Client: How does an antibody grip a site where greasy side chains and exposed backbone lie among acidic residues? The target is a MIP18 family-like domain-containing protein from Alphaproteobacteria.

Target sequence: MNDPQEPMEGTPLIAPSTTDHPLYDAVTEACRGVYDPEIPVNIYDLGLIYTVDISPENEVKIVMTLTAPGCPVAGEMPGWVADAVEPLDGVKQVDVQLTWEPPWGMDMMSDEARLELGFM

Starting antibody Fv: VH: QVQLVQSGAEVKKPGSSVKVSCKASGGTFSLLLIHWVRQAPGQGLEYLGYILPTLDESNYNEKFKGRVTITADKSTSTAYMELSSLRSEDTAVYYCARGEEPKKRYTMAYWGQGTMVTVSS VL: DVVMTQSPLSLPVTLGQPASISCRSSQSLVNSKGDNLLYWFQQRPGQSPRRLIYKASNRDSGVPDRFSGSGSGTDFTLKISRVEAEDVGVYYCMQSIGLLLTFGQGTKLEIK

The two are predicted to dock like this:
């Protein structure tokens, strides 16, 4: 029962995401604990998490991107996301996939990220 | 206190390019946007675009895409605006501006002194 | 693009009298936090612009209390309760709801 119009305000979840799953808030909050080492904004508010899919069996699939293809942490960031989500109570399995489509843009940031980076 | 100091006035021929610098002192240069605005004589303020030095990301008013390039050098805390294929209507004062320190982050609090660019045939 | 429209464009005022400047946006300037992302600037002759009001109604430090901002959504007003000679200049509204900023056309305030 996904509603493709229901990304978090200011945070792009492109779709589809399993936003009505009991673990959804815990998973997205765990993503807010993950930071790019160069940017004082967590990756969720930066708009790097494109989809969060959670099966009825509590298997988590995350599709994410990075701010640029040549990012020096490209090989590591998906692991950092998995490490943040795997220990959550009830989570059975986490799969984090990196994508470059659509390309990330600054319009994907939440209002919190925009404030931190001086857009407001 | 944040201070923005711009390069000096320039006189340019049509078809050439100009590059204006904006050196920031005080505050955290790499974390905040640097905006560029111009004002033709007797006219209003016109937004050109910004750069976010942390991400090396810039964005431009569609009117100027293809002619404007905004860059930053974090090591010298300096932003640059380059405008190419100059025309007489590009004659203007060019300003840089940025927001307040972290936590407040409301924009356009600090303005450079302006750089007069005159394009004459 | 968010279009900002000011009215009037020319505002002659007698010293000591009130002045009022209207700014209308083509779309709501309210963000997800409930803030109205509307700014007012003053530009005195020969000077860089100076921010007067942020978030529609908040006066900057050092701005005299005769200046006030009000409004929400798409309709905003800058008021000067009693115009003084030093208030001569051009006043601009500006939106920051978008990544690219836009200014109103400006209102030239003159003492008549």
């Amino acid at each position: 029962m996904n509603d493709p119009q229901e990304p978090m305000e200011g945070t792009p979840l492109i779709a589809p995401s399993t936003t009505d799953h009991p673990l959804y808030d815990a998973v997205t909050e765990a993503c807010r604990g993950v930071y790019d080492p160069e940017i004082p904004v967590n990756i969720y508010d930066l708009g790097l998490i494109y989809t969060v899919d959670i099966s009825p069996e509590n298997e988590v699939k995350i599709v994410m991107t990075l701010t640029a293809p040549g990012c020096p942490v490209a090989g590591e960031m998906p692991g950092w996301v998995a490490d943040a989500v795997e220990p959550l109570d009830g989570v059975k399995q986490v799969d984090v996939q990196l994508t470059w489509e659509p390309p990330w843009g600054m319009d994907m940031m939440s209002d919190e990220a925009r404030l931190e980076l001086g857009f407001m | 206190q944040v201070q923005l100091v711009q390069s000096g006035a320039e006189v340019k021929k049509p078809g050439s390019s100009v590059k204006v610098s904006c050196k920031a002192s005080g505050g955290t240069f790499s974390l905040l946007l640097i905006h560029w605005v111009r004002q033709a004589p007797g006219q209003g303020l016109e937004y050109l675009g910004y750069i976010l030095p942390t991400l090396d990301e810039s964005n431009y008013n569609e009117k100027f895409k293809g002619r404007v390039t905004i860059t930053a050098d974090k090591s010298t805390s300096t932003a640059y605006m380059e405008l190419s294929s100059l025309r007489s209507e590009d004659t203007a004062v060019y300003y840089c501006a940025r927001g307040e320190e972290p936590k407040k982050r409301y924009t356009m609090a600090y303005w450079g002194q302006g750089t007069m660019v005159t394009v004459s045939s | 693009d968010v279009v900002m429209t000011q009215s009037p464009l020319s505002l002659p005022v007698t010293l000591g009298q009130p002045a009022s400047i209207s700014c209308r946006s083509s779309q709501s300037l309210v963000n997800s936090k409930g803030d109205n992302l509307l700014y007012w600037f003053q530009q005195r002759p020969g000077q860089s612009p100076r921010r007067l009001i942020y978030k529609a109604s908040n006066r900057d430090s050092g701005v005299p209390d005769r200046f006030s901002g009000s409004g929400s959504g798409t309709d905003f007003t800058l008021k000067i309760s009693r115009v003084e000679a030093e208030d001569v200049g051009v006043y601009y509204c500006m939106q920051s709801i978008g990544l690219l900023l836009t200014f109103g056309q400006g209102t030239k305030l003159e003492i008549k």

Consultant: It has to cover the nonpolar surface while finding partners for the polar groups it buries. All structures and binding effects here are predicted, not measured. H: and L: mark the heavy and light chains, target residues have no prefix, and numbering is sequential along each chain. Each round is compared with the baseline, the best design so far.

Client: H:Leu33 rests against Gly118 and Phe119. True or false: H:L33F would favor binding.

Consultant: False; it is predicted to disfavor binding strongly. No reliable pose emerges, though the ring may be too bulky here.

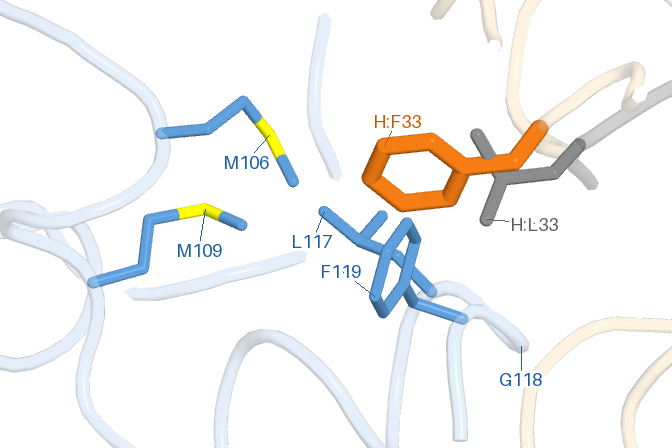
H:L33F near Gly118 and Phe119, with the old side chain gray, the new one orange and target residues blue. Only one of the repeated predictions is pictured each time, with dashes for its possible hydrogen bonds; the discussion ignores those that don't recur across predictions.

Client: L:Ser32 touches Glu9 and hydrogen-bonds to Asp111. How would L:S32K change the interaction?

Consultant: It is expected to weaken it. The pose is uncertain, but nearby acids apparently don't make lysine a substitute for serine's short hydrogen-bonding side chain.

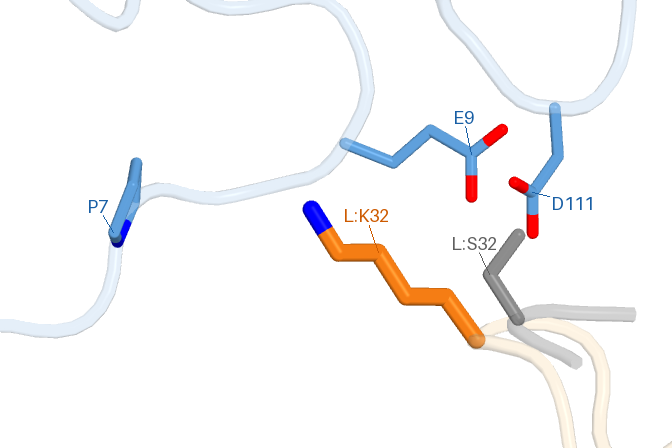
L:S32K near Glu9 and Asp111.

Client: H:L33W changes the leucine by Gly118 and Phe119, and L:N31H an asparagine touching Asp111 and Met120. Is this double variant a poorer binder?

Consultant: Yes, a poorer predicted binder, with no dependable pose. Crowding at H:33 is plausible, but either replacement could be responsible.

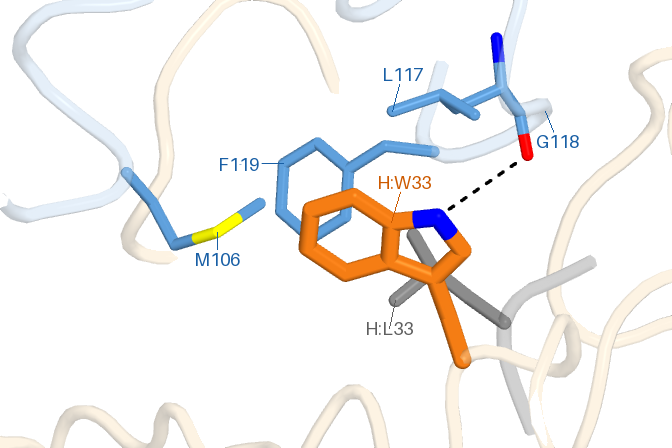
H:L33W near Leu117, Gly118 and Phe119.

Client: H:Leu31 lies against Pro40. True or false: H:L31T would favor binding.

Consultant: True, by prediction, and it joins the baseline. Threonine still meets Pro40, while H:Thr54 gains a hydrogen bond to the Glu38 backbone. H:Leu52 loses contact with Leu117, and L:Asn31 with Met120. A smaller, more polar residue may suit this edge near Glu38.

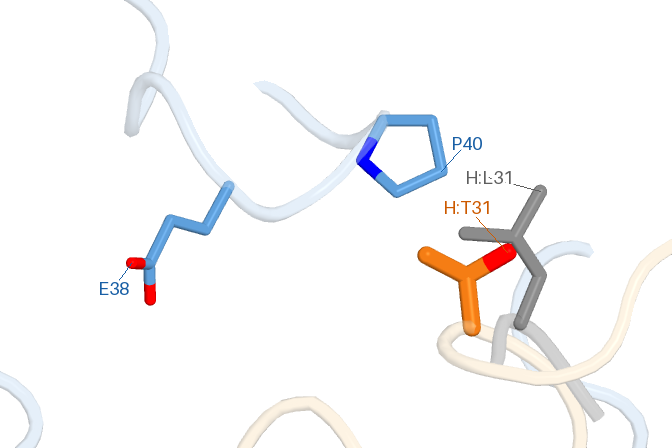
H:L31T near Glu38 and Pro40.

Client: L:Ser96 only grazes Phe119 and Met120. How would L:S96G change the interaction?

Consultant: Predicted binding hardly changes, so serine stays. Glycine grazes the same residues, suggesting the hydroxyl contributes little in this baseline.

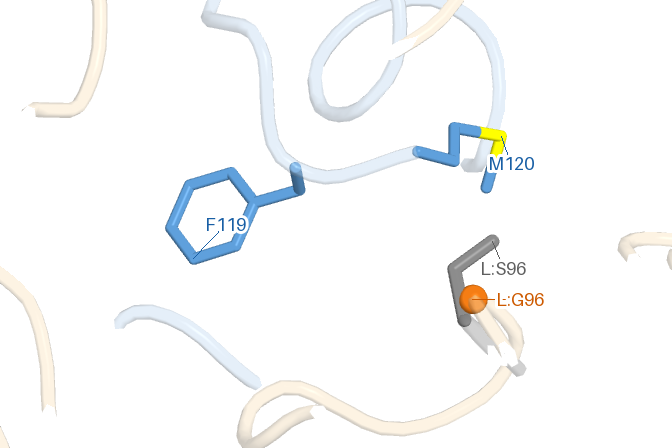
L:S96G near Phe119 and Met120.

Client: H:Leu33 now has a backbone hydrogen bond with Leu117, besides touching Gly118 and Phe119. Is the H:L33A variant a poorer binder?

Consultant: No, it is a better predicted binder and becomes the baseline. Alanine gives up Gly118 but keeps the backbone bond and Phe119, while H:Leu52 gains contact with Leu117 and Phe119, and H:Arg105 with Glu116. A methyl group probably lets this target segment settle closer.

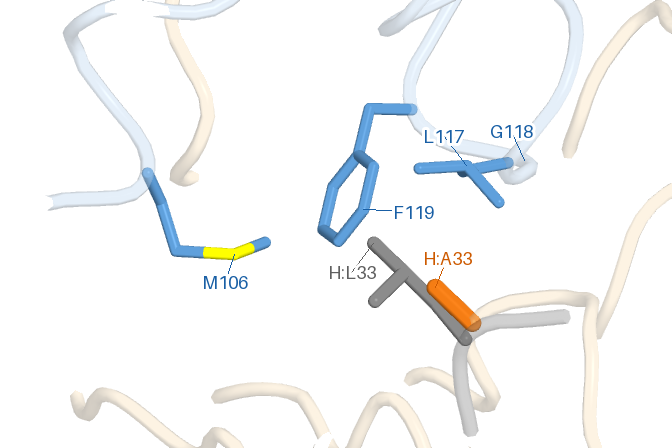
H:L33A near Leu117, Gly118 and Phe119.

Client: H:Arg105 lies along Leu115 and Glu116, forming a salt bridge with the latter. True or false: H:R105V would favor binding.

Consultant: False; computed binding is about the same, so arginine stays. Valine loses the bridge and just brushes Leu115. The charge pair may barely repay the cost of shedding water and immobilizing arginine.

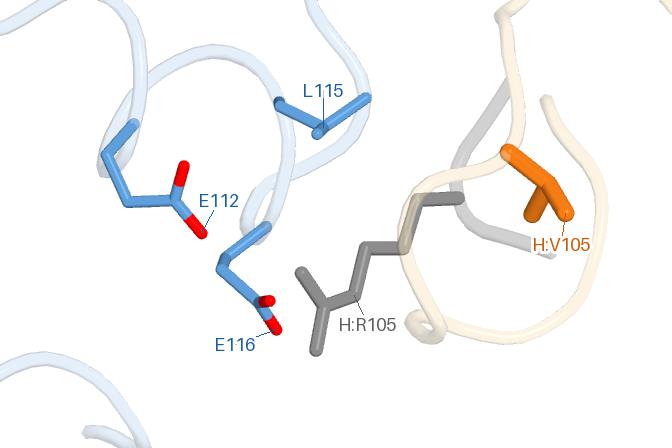
H:R105V near Leu115 and Glu116.

Client: H:Thr54 hydrogen-bonds to the Glu38 backbone. How would H:T54V, together with H:R105G at that salt bridge, change the interaction?

Consultant: It is predicted to strengthen it, and both replacements enter the baseline. H:Val54 rests against Glu38, while H:Gly105 scarcely reaches Leu115. Met120 gains contact with H:Tyr106 and a hydrogen bond between its backbone and L:Ser96. Glycine might let the CDR-H3 loop adjust, but neither replacement can take sole credit.

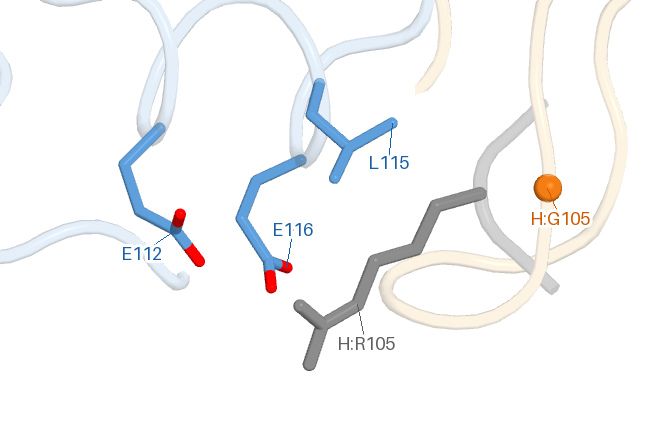
H:R105G near Leu115 and Glu116.

Client: L:Gly98 and L:Leu101 have no lasting target contact. Is the variant with L:G98Q and L:L101A a poorer binder?

Consultant: No, it is modelled as equivalent, and the baseline stands. Neither new residue engages the target, which may explain the tolerance, although hydrogen bonds from L:Ser96 to Met120 and L:Ile97 to Arg114 disappear.

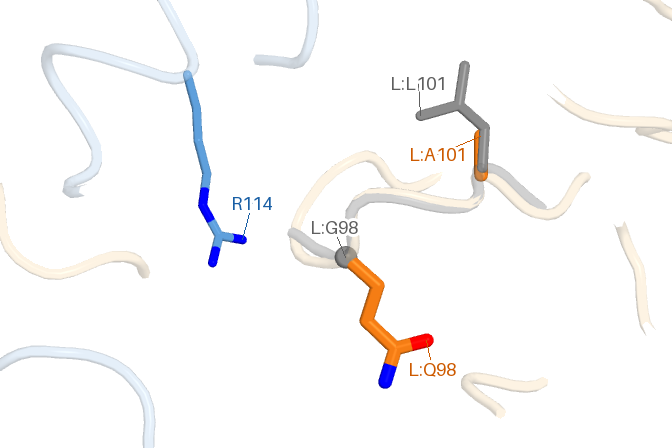
L:G98Q and L:L101A, shown with Arg114.

Client: H:Leu32 contacts Leu117, and H:Glu57 contacts Met106. True or false: H:L32G with H:E57A would favor binding.

Consultant: False; the pair is expected to disfavor binding. Alanine still reaches Met106, but glycine nearly loses Leu117, and the L:Ile97 bond to Arg114 goes. Lost hydrophobic packing is a likely cause, though the replacements aren't separated.

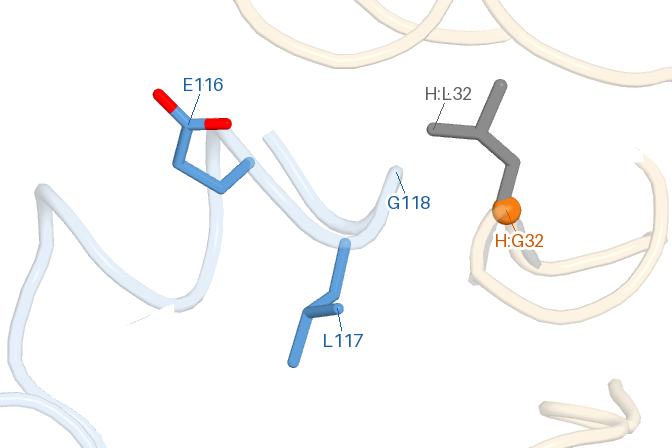
H:L32G near Glu116, Leu117 and Gly118.

Client: L:Asn31 touches Asp111, and L:Ser32 hydrogen-bonds to Glu9 and Asp111. How would L:N31M with L:S32G change the interaction?

Consultant: It would weaken it, according to the predictions. Methionine touches Asp111 and Met120, but glycine loses serine's hydrogen bonds, and the salt bridge from L:Lys33 to Glu112 breaks. The added packing seemingly cannot replace this polar network.

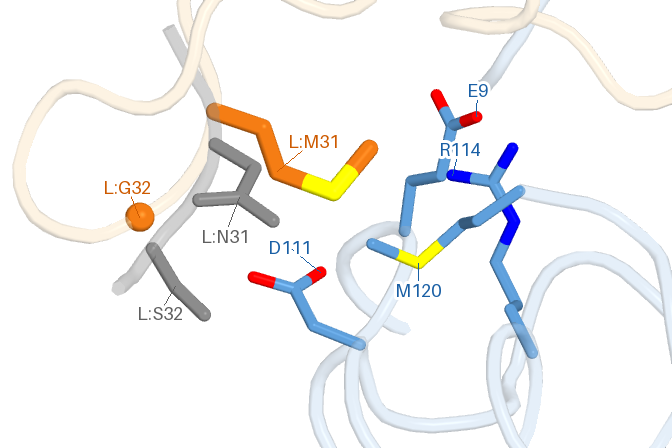
L:N31M and L:S32G near Glu9, Asp111 and Met120.

Client: H:Ala33 touches Phe119 and bonds to the Leu117 backbone. Is the H:A33L variant a poorer binder than the current baseline?

Consultant: Yes, it is computed to be poorer. Leucine keeps those interactions and regains Gly118, but H:His35 and H:Leu52 both lose Phe119. Its bulk probably holds that ring away from them.

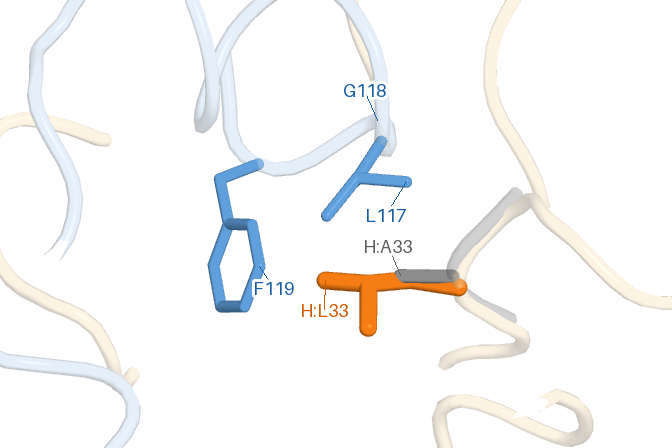
H:A33L near Leu117, Gly118 and Phe119.

Client: H:Thr31 meets Pro40, while H:Leu55 nestles against Ile39, Thr67 and Trp104. True or false: H:T31S with H:L55W would favor binding.

Consultant: False; predicted binding weakens. Tryptophan adds Leu46, Met109 and Leu117 to leucine's partners, but serine leaves Pro40 and H:Leu52 loses Leu117. The large ring may displace its neighbors, or threonine's methyl may be missed. More contacts need not mean a better fit.

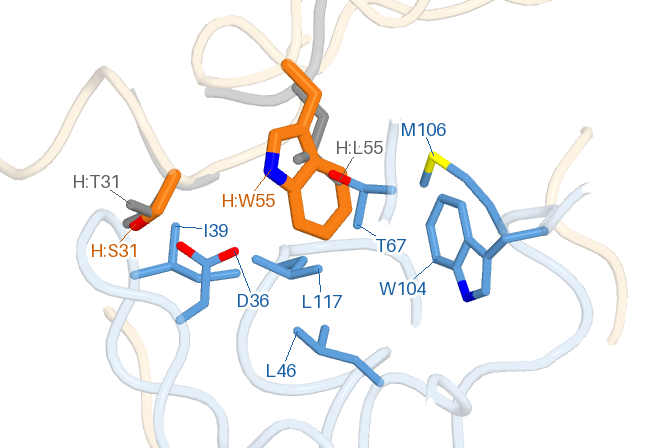
H:L55W and H:T31S, shown with Ile39, Thr67, Trp104 and Leu117.

Client: L:Leu37 sits against Met120. How would L:L37Y change the interaction?

Consultant: It isn't expected to change it much, so leucine stays. Tyrosine also meets Met120, while H:Tyr106 loses it, and hydrogen bonding to Asp111 passes from L:Ser32 to L:Asn31. Gains and losses may cancel.

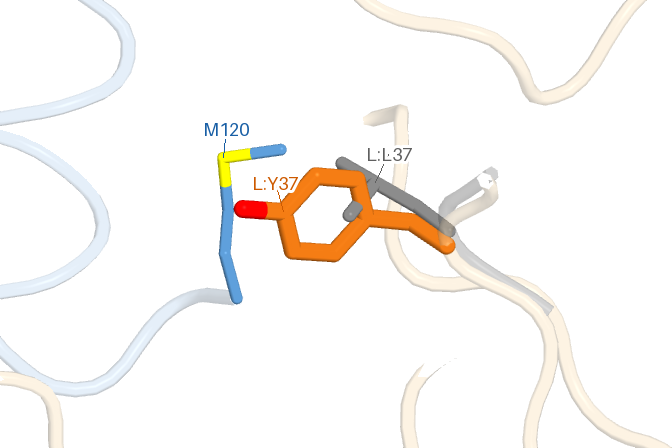
L:L37Y near Met120.

Client: H:Leu52 contacts Met106, Leu117 and Phe119. H:Thr107 touches Met120 and bonds to the backbones of Gly118 and Met120. Is the variant with H:L52T and H:T107R a poorer binder?

Consultant: Yes, a far poorer one in the predictions. H:Thr52 only skims Met106 and Phe119. H:Arg107 lies along Gly118 to Met120 and trades the Gly118 bond for one to Phe119, but brings its positive charge near Arg114. Lost packing and repulsion could both contribute.

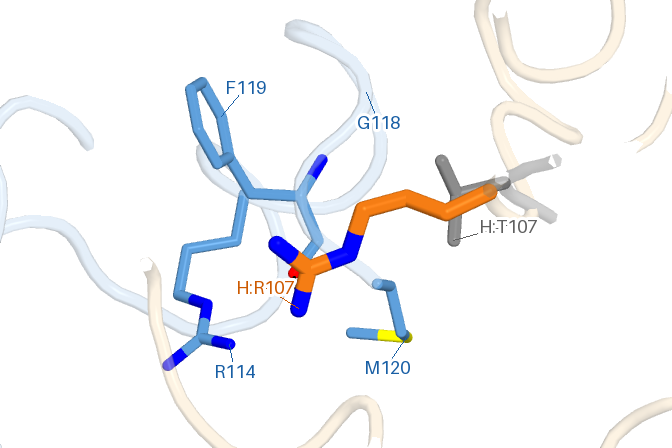
H:T107R near Arg114, Gly118, Phe119 and Met120.

Client: The L:Ile97 backbone hydrogen-bonds to Arg114. True or false: L:I97L would favor binding.

Consultant: False; modelled binding is essentially unaffected, so isoleucine stays. Leucine makes only glancing contact with Glu9 and Arg114, and L:Ser32 loses Glu9. The contacts don't explain why these losses cost so little.

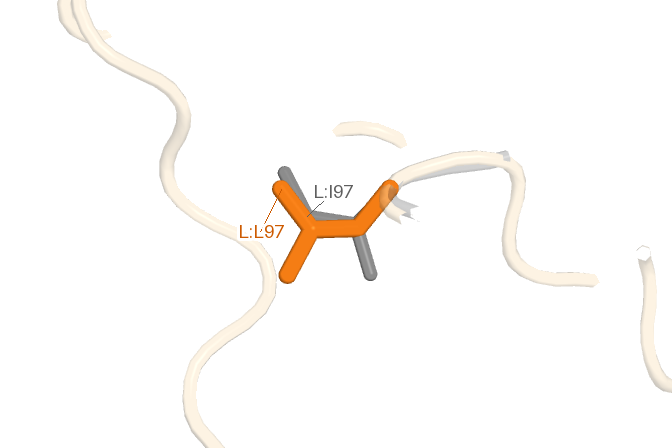
Close-up of L:I97L.

Client: Which design ranks highest overall?

Consultant: The one carrying H:L31T, H:L33A, H:T54V and H:R105G, which is predicted to bind far better than the start.

Its sequence: VH: QVQLVQSGAEVKKPGSSVKVSCKASGGTFSTLAIHWVRQAPGQGLEYLGYILPVLDESNYNEKFKGRVTITADKSTSTAYMELSSLRSEDTAVYYCARGEEPKKGYTMAYWGQGTMVTVSS VL: DVVMTQSPLSLPVTLGQPASISCRSSQSLVNSKGDNLLYWFQQRPGQSPRRLIYKASNRDSGVPDRFSGSGSGTDFTLKISRVEAEDVGVYYCMQSIGLLLTFGQGTKLEIK

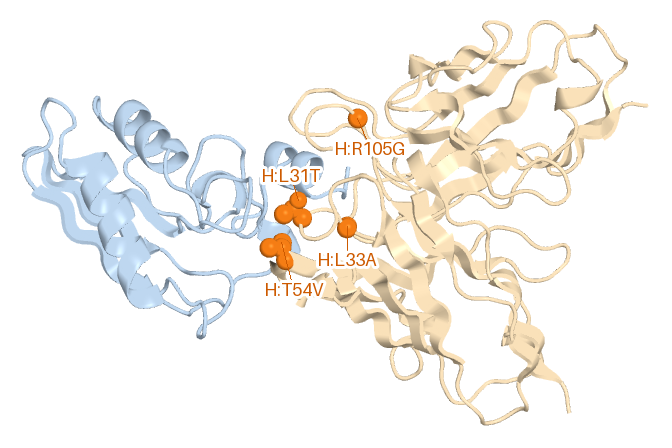
The final complex, with the target pale blue, the binder pale orange and side chains that differ from the start as orange spheres.

Client: What does this target want from a binder?

Consultant: The predictions favor a close fit around Leu117 to Met120. That means a small residue, alanine, at H:33, with leucines at H:32 and H:52 supplying hydrophobic packing. H:His35, H:Thr107 and L:Tyr39 hydrogen-bond to that segment's backbone, and either leucine or tyrosine at L:37 covers Met120.

On one flank, they favor threonine over leucine at H:31 by Pro40, with H:Leu55 against Ile39 and Trp104. On the acidic flank, they favor a short hydrogen-bonding residue at L:32 for Glu9 and Asp111, with L:Lys33 facing Glu112. H:Val54 and H:Gly105 are favored as a pair, and the salt bridge from H:105 appears dispensable.

The predictions argue against bulk at H:33 and lysine at L:32. Less certainly, because these replacements come in pairs, they also argue against shrinking H:32 or H:52, glycine at L:32, tryptophan at H:55, and a positive charge at H:107 beside Arg114.